Nanobody design against a HAD superfamily hydrolase from Mycoplasmatota

Target sequence: MNKNYIFSDVDGTIYGPKFEFTKQTQNFFINKKSEMNFEIIITTGNPFMSRIKNLAEQLQVKYIISSNGALFNDLVNDKEYILSYFNKQNQQNVLDIAKKHNLQVNFWNNKEYFCFNFIENNYFVFNYALLDHSEVKFTNKTHNNILKMELYGHRNDLANAFLELQKNEEFIISFSKDTHIEITTKPISKGYTLEYVCKNIFQENIENVMAVGDSENDISMLSLVGYSYAMANSNKYVKIFAKYHTSAFDQEGVVMAIKDFLYRKSQK

Starting nanobody, numbered sequentially along the chain: QVQLQESGGGLVQAGGSLRLSCVASGRIFEFYSDVWFRQAPGKERKFVAAIVRGVTLYAESVKGRFTISRDNAKNTVHLQMNSLKPEDTAVYYCHSFFPALNEKYWGKGTQVTVSS

Here is the predicted structure of the unmutated complex.
């Protein structure tokens, strides 16, 4: 019996800004994997740190794509794959642009979470990565093996920084929800790493797997997989790249999408 | 495939006005940034104006004279150029970026010539 692989986004898909999901969703993830022969891969822009580690434990998820694809963790075999990172020159380029435009930078490697040029009262953004804000290391310098960098500040300053950052051809840059800039290094996206993991880890064809998400950083995986689902809470552009649609994150949309996928697979 | 096509260039007297348009054809979705660049003979391309996620930005040399706007229904970006000067003479290029798929697009350019 072939295992069914499901790549799921987190924010706006499994849970919303309260970081809460229903007992029905939790029960489905914990108790139905063996019975219905599926595996969940968390696929997030956030780091694999205390917030996402706690989520993986709560849902008994053993495979995590994090930092928009820069890191993959296989907890079954206790293996970690760094697929891309910033060299020191590229990090310094980002920090210099951020300082010029008075922007905060949150950035991390596989173990440590750093903040450069902290902006007063912007503590909430740490909650997406960390359960305890004391885990943040405030810094003025570059660090080893940085996976992803995020810039926060006033919209005009972000827009100016975005234009400067585009000059570096090694960067993959996006705005997330109009609140911050996200940067990884080529060729990293959720879709890139989904494809890498399917080929090299699961020996599975992307036409046979499911992906589900709600945001623009999910488009790279939604456009690739054979069974793509957009959440009802997605904007219209994300929905264009998905073959199927499901209910909102607070109405068990991810569980409904998984059930629909497994039904479609059983009819083949 | 997305393609960008500029129009509206031409010859104009100093002090005059032109309106450039950049039409995106093919796949229709909202771009994160739309930028006008210009390139004078023998010089590097220079930033003129941008819309980045709804924020308008201008080079210092064109502030108060040029206005960038976007018509989402027509998939068109405009550059209204007023009070033109001979130093505004250049080929004007539009550039659009869709970061979700890391897709960057350039138009072929339109010539603006401002006579004294």

All structures and effects described here come from computation, and none has been measured experimentally.

1. Y32→P: predicted binding improves greatly over the starting sequence. The binder's CDR1 tyrosine lies against target S174, F175 and E216, whereas proline makes no lasting contact. Lost contacts alone cannot explain a gain, but proline may stiffen the loop, or removing the ring may relieve crowding. This mutant becomes the parent sequence.

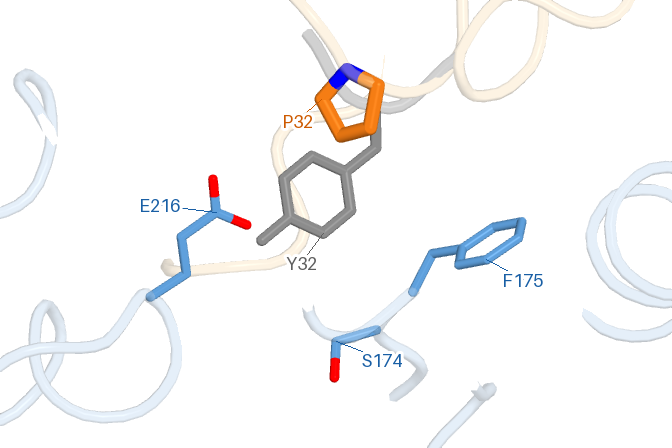
Y32→P near target S174, F175 and E216, with the old side chain gray, the new one orange and target residues blue. These views use one predicted model apiece and draw its polar contacts as dashes; the text follows the consensus of the predictions, so the two can differ.

2. L57→Q + P99→Q: predicted binding holds roughly steady versus the parent sequence. In CDR2, Q57 gives up leucine's contact with target A159, keeps L163 and hydrogen-bonds to N160. In CDR3, Q99 stays beside target S174 and adds hydrogen bonds to E216 and the F175 backbone. Meanwhile, binder F47 leaves target L163, binder V55 loses its packing with R155, and binder R53 loses a salt bridge to E216. Gains and losses may cancel, and neither substitution is kept.

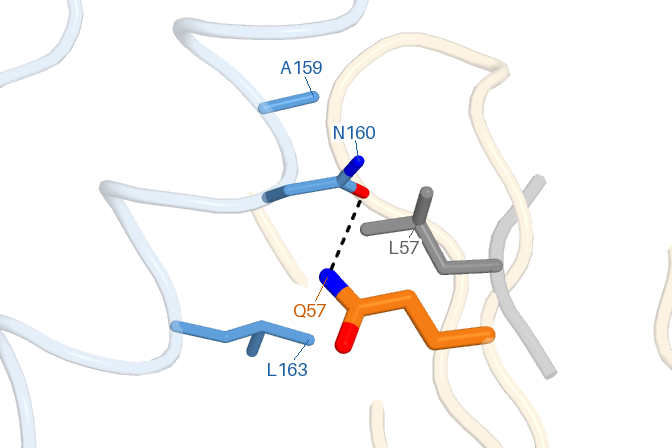
L57→Q with target A159, N160 and L163.

3. V52→L: all told, this mutant is predicted to bind the target far more weakly than the parent sequence. The CDR2 valine nestles among target A159, F162, L163 and F175. Leucine loses F175, and binder F97 slips off target Q166. Since both side chains are hydrophobic, the likely problem is shape, with the longer leucine fitting poorly. Valine stays.

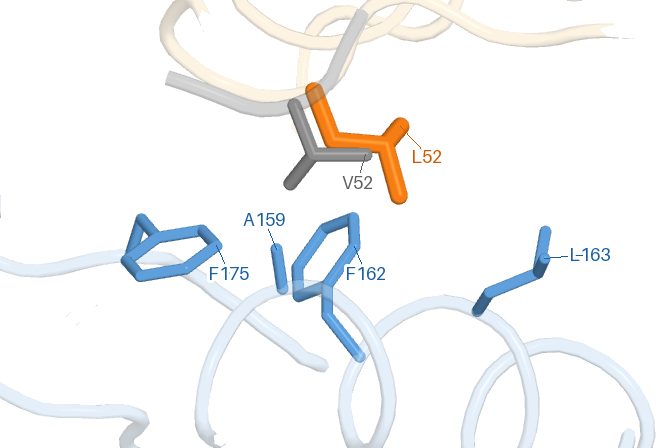
V52→L among target A159, F162, L163 and F175.

4. R53→A + F97→Y: the predicted affinity exceeds that of the parent sequence. In CDR2, alanine gives up arginine's salt bridges to target D178 and E216 and its hydrogen bond to the F175 backbone. It still touches F175 and bonds to R155 through its own backbone. In CDR3, tyrosine preserves the contacts with target F162 and Q166 and reaches I173, hydrogen-bonding to its backbone. Binder P99 now meets I173 too. Anchoring a hydroxyl on that strand plausibly helps, although the credit cannot be divided. Both substitutions carry forward.

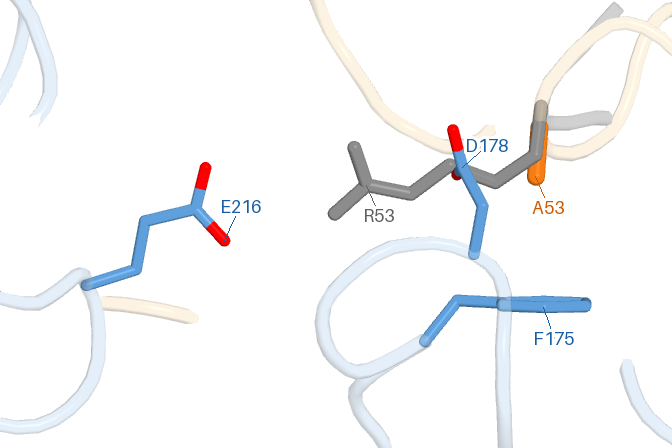
R53→A with target F175, D178 and E216.

5. A53→R + Y97→T: we'd expect binding to be weaker than the parent sequence's. Arginine recovers its salt bridge to target E216, but the short threonine only grazes F162 and Q166 and loses I173. CDR3 resettles: binder A100 forms a backbone hydrogen bond with target I173 but leaves I219, and binder P99 trades S174 for F162. Binder S33 also loses a hydrogen bond to target Q166. The new contacts apparently cannot replace the ring, and the mutant is dropped.

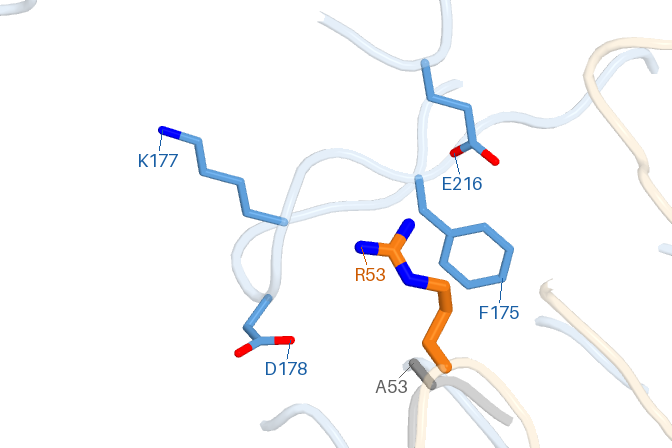
A53→R with target F175, K177, D178 and E216.

6. S33→R + Y97→F: once these are introduced, the modelled interaction weakens sharply. The CDR1 arginine still touches target F162 but lacks serine's hydrogen bond to Q166. F97 loses F162, Q166 and the bond to the I173 backbone, and binder P99 also leaves I173. Phenylalanine reached F162 and Q166 in earlier designs with S33, so the bulky arginine may be displacing it. The parent sequence stands.

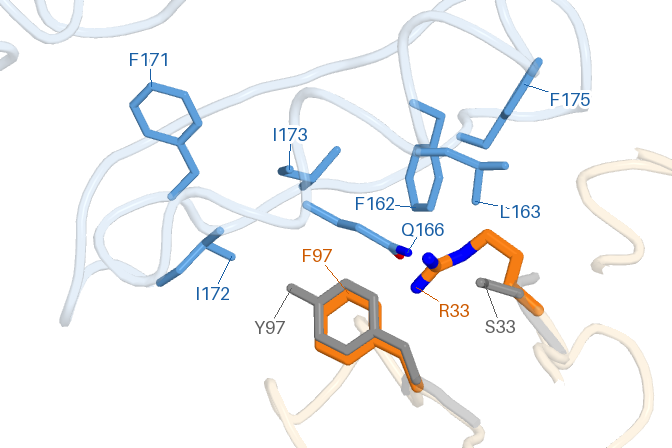
Y97→F + S33→R with target F162, L163, Q166, F171, I172, I173 and F175.

7. F29→Y + S33→H: introducing this pair lowers predicted affinity substantially. In CDR1, residue 29 moves from target Y237 to F241, while histidine touches F162 and F175 without bonding to Q166. Elsewhere, binder V52, F98 and P99 lose target L163, F241 and I173, respectively. Losses across CDR2 and CDR3 suggest that the larger CDR1 side chains unsettle their neighbors, though either could be responsible. Neither is kept.

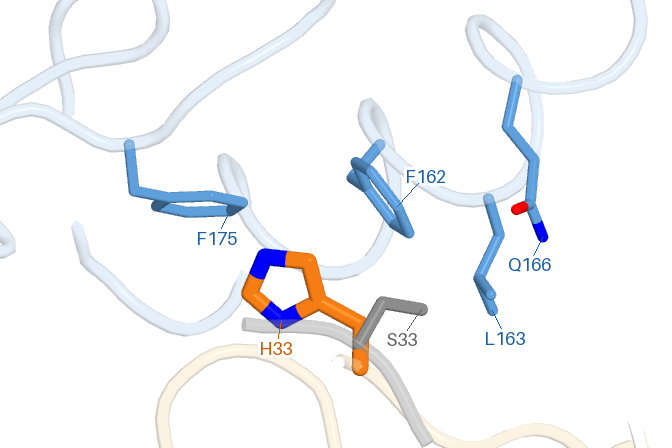
S33→H with target F162, L163, Q166 and F175.

8. A53→K + L101→D: predicted binding deteriorates markedly versus the parent sequence. Lysine keeps alanine's contacts and adds salt bridges to target D178 and E216. In CDR3, leucine rests against target I219 and S220, whereas aspartate finds no stable partner. A carboxylate is a poor match for isoleucine, and exposed salt bridges often gain little over contact with water, which could explain the net loss. The mutant is discarded.

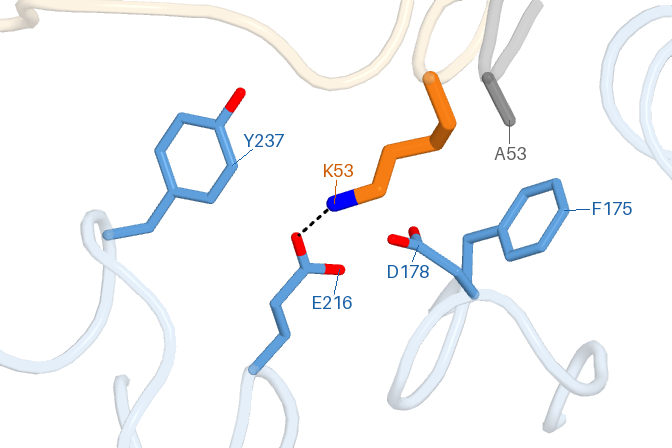
A53→K with target F175, D178, E216 and Y237.

9. G54→N + Y97→K: overall, this mutant is predicted to bind more weakly than the parent sequence. Binder position 54 in CDR2 remains peripheral, brushing target R155 and now D178. K97 hydrogen-bonds to the target Q166 backbone but gives up tyrosine's packing and its bond to I173. Binder K104 also comes close to target K186, pairing like charges. Losing the ring seems the likelier cause, and the parent sequence is retained.

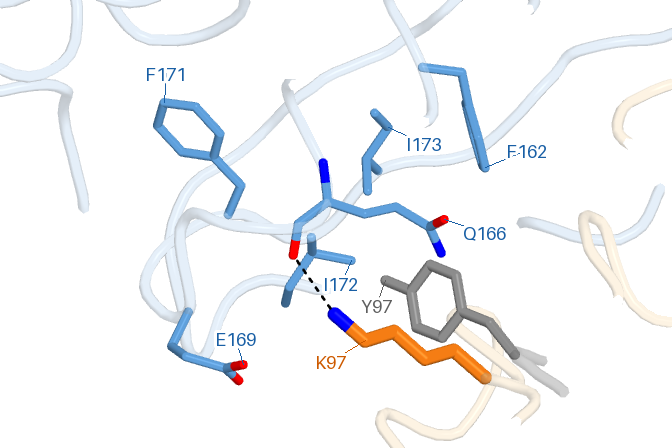
Y97→K with target F162, Q166, E169, F171, I172 and I173.

10. A53→P + N102→T: the computed affinity trails far behind that of the parent sequence. Proline still touches target F175, but it has no backbone NH, and the hydrogen bond to R155 disappears. Alanine, arginine and lysine all make that bond. In CDR3, threonine only skims target I172 and K186, where asparagine sits firmly against I172. Either loss could matter, and neither substitution carries forward.

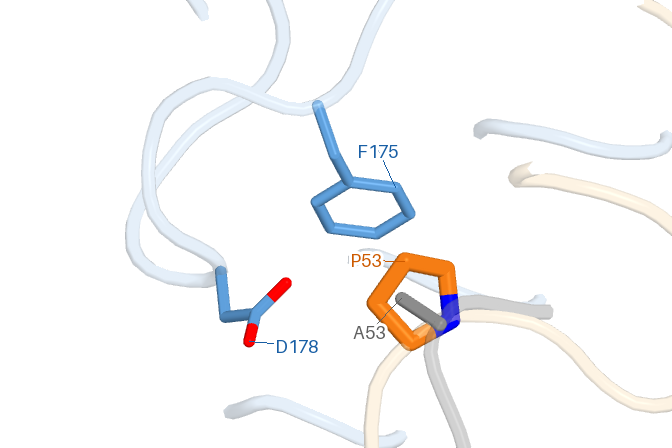
A53→P with target F175 and D178.

11. S33→T + L101→Y: here we'd expect binding to be much weaker than the parent sequence's. Tyrosine keeps target I219 and S220 and adds hydrogen bonds to S223 and the I219 backbone, while binder F31 gains Y237. However, threonine loses the bond to target Q166, binder F98 leaves F241, and binder P99 leaves I173. The added bulk at either site may cost more in CDR3 packing than the polar contacts return. The parent sequence is unchanged.

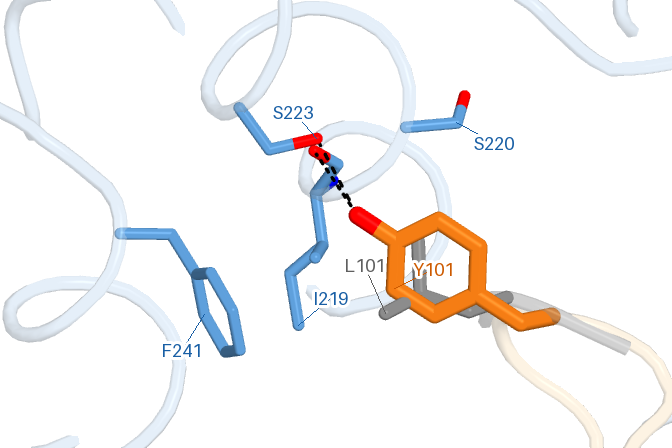
L101→Y with target I219, S220, S223 and F241.

12. A100→V + K104→S: with these in place, the predicted interaction weakens considerably. The nanobody shifts on the target, and its residue 100 moves from target I219 to R155. Serine cannot reproduce lysine's salt bridge to target E169, and binder F98, L101 and N102 lose F241, I219 and I172, respectively. A branched valine may fit badly, or the salt bridge may help position CDR3. Both substitutions are dropped.

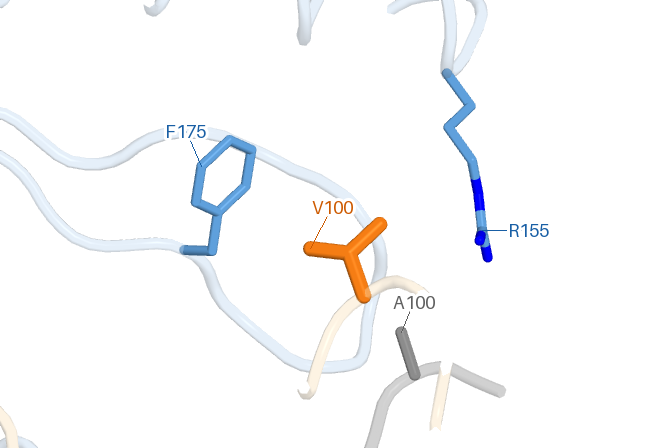
A100→V with target R155 and F175, the old binder overlaid on the new pose.

13. V35→W + V55→Y: introducing these into the binder greatly lowers its predicted affinity. V35, at the end of CDR1, hardly reaches target L163, while tryptophan presses against F162, L163 and Q166. Binder S33 loses F162 and Q166, and binder A50 loses L163, suggesting that tryptophan takes their space. In CDR2, Y55 keeps target N156 and A159 but loses R155. Binder E30 gains a salt bridge to target K236 and a backbone hydrogen bond to Y237, apparently too little to compensate. Both valines stay.

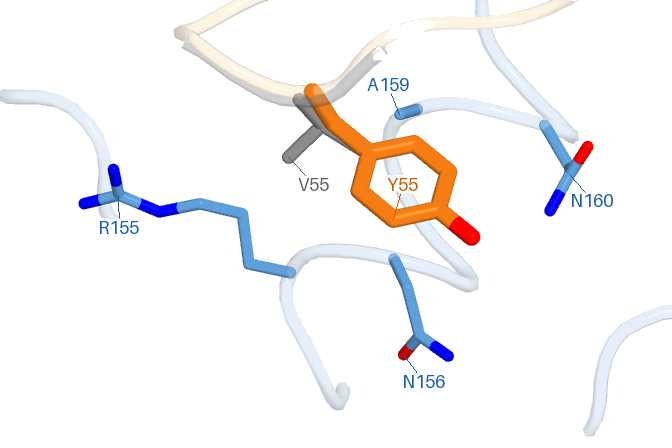
V55→Y with target R155, N156, A159 and N160.

14. F29→L + A100→P: predicted binding improves over the parent sequence. Leucine moves from target Y237 to F241, and binder R27 gains I240. Proline keeps target I219, adds E216 and may rigidify CDR3 alongside P99. Y29 also reached F241 in mutant 7, but there binder F98 lost that contact, whereas here it keeps it. The gain belongs to the pair, and comes despite binder S33 losing its bond to target Q166 and binder E30 approaching the like-charged E216. Both substitutions carry forward.

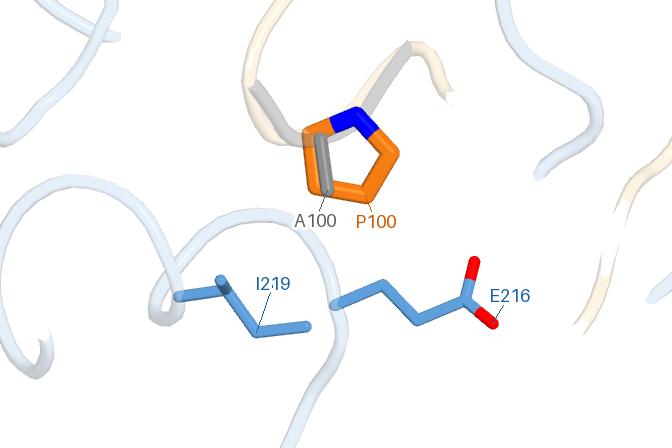
A100→P with target E216 and I219.

15. E30→D + F98→L: taken together, these are predicted to make binding far weaker than the parent sequence's. The shorter CDR1 aspartate keeps target Y237 and avoids the repulsion with E216, and binder S33 regains its bond to Q166. But L98 loses phenylalanine's hold on target I219 and F241, while binder P32 and L101 lose F162 and S220, respectively. The aromatic ring probably fills a space that leucine cannot. Neither substitution is kept.

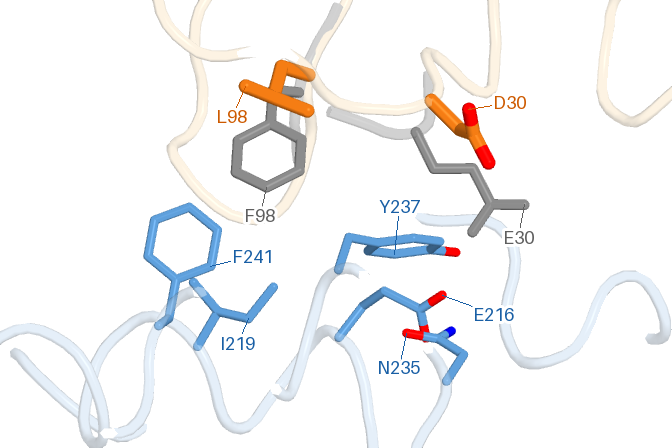
E30→D + F98→L with target E216, I219, N235, Y237 and F241.

The best design overall is mutant 14, carrying F29→L + Y32→P + R53→A + F97→Y + A100→P. It has a confidently modelled interface and is predicted to bind far better than the starting nanobody.

Final sequence: QVQLQESGGGLVQAGGSLRLSCVASGRILEFPSDVWFRQAPGKERKFVAAIVAGVTLYAESVKGRFTISRDNAKNTVHLQMNSLKPEDTAVYYCHSYFPPLNEKYWGKGTQVTVSS

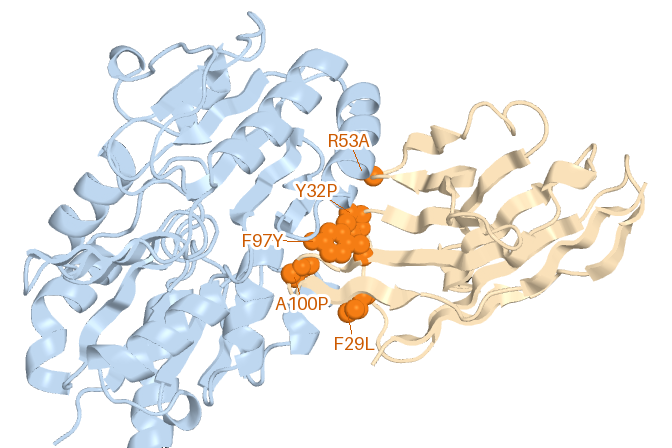
The final complex, with the target pale blue, the binder pale orange and side chains that differ from the start as orange spheres.

For this target, the predictions favor closely fitted, mostly hydrophobic side chains. The surface formed by target A159, F162, L163 and F175 suits a compact valine at binder position 52, supported by F47, A50, V55 and L57. Position 53 can be small but should probably keep its backbone hydrogen bond to target R155. Tyrosine is preferred at binder position 97, spanning target Q166 and the I173 backbone. Around target I219 and F241, the favored set is an aromatic F98, leucines at 29 and 101, and proline at 100. Binder N102 and K104 hold target I172 and E169. Proline in place of binder Y32 gives the clearest predicted gain from a single substitution.

The predictions argue against leucine at binder position 52 and, less firmly because the substitutions come in pairs, against enlarging 33, 35 or 55, removing the rings at 97 or 98, or putting an acid at 101. Extra salt bridges and hydrogen bonds are not expected to pay off when they come at the expense of packing.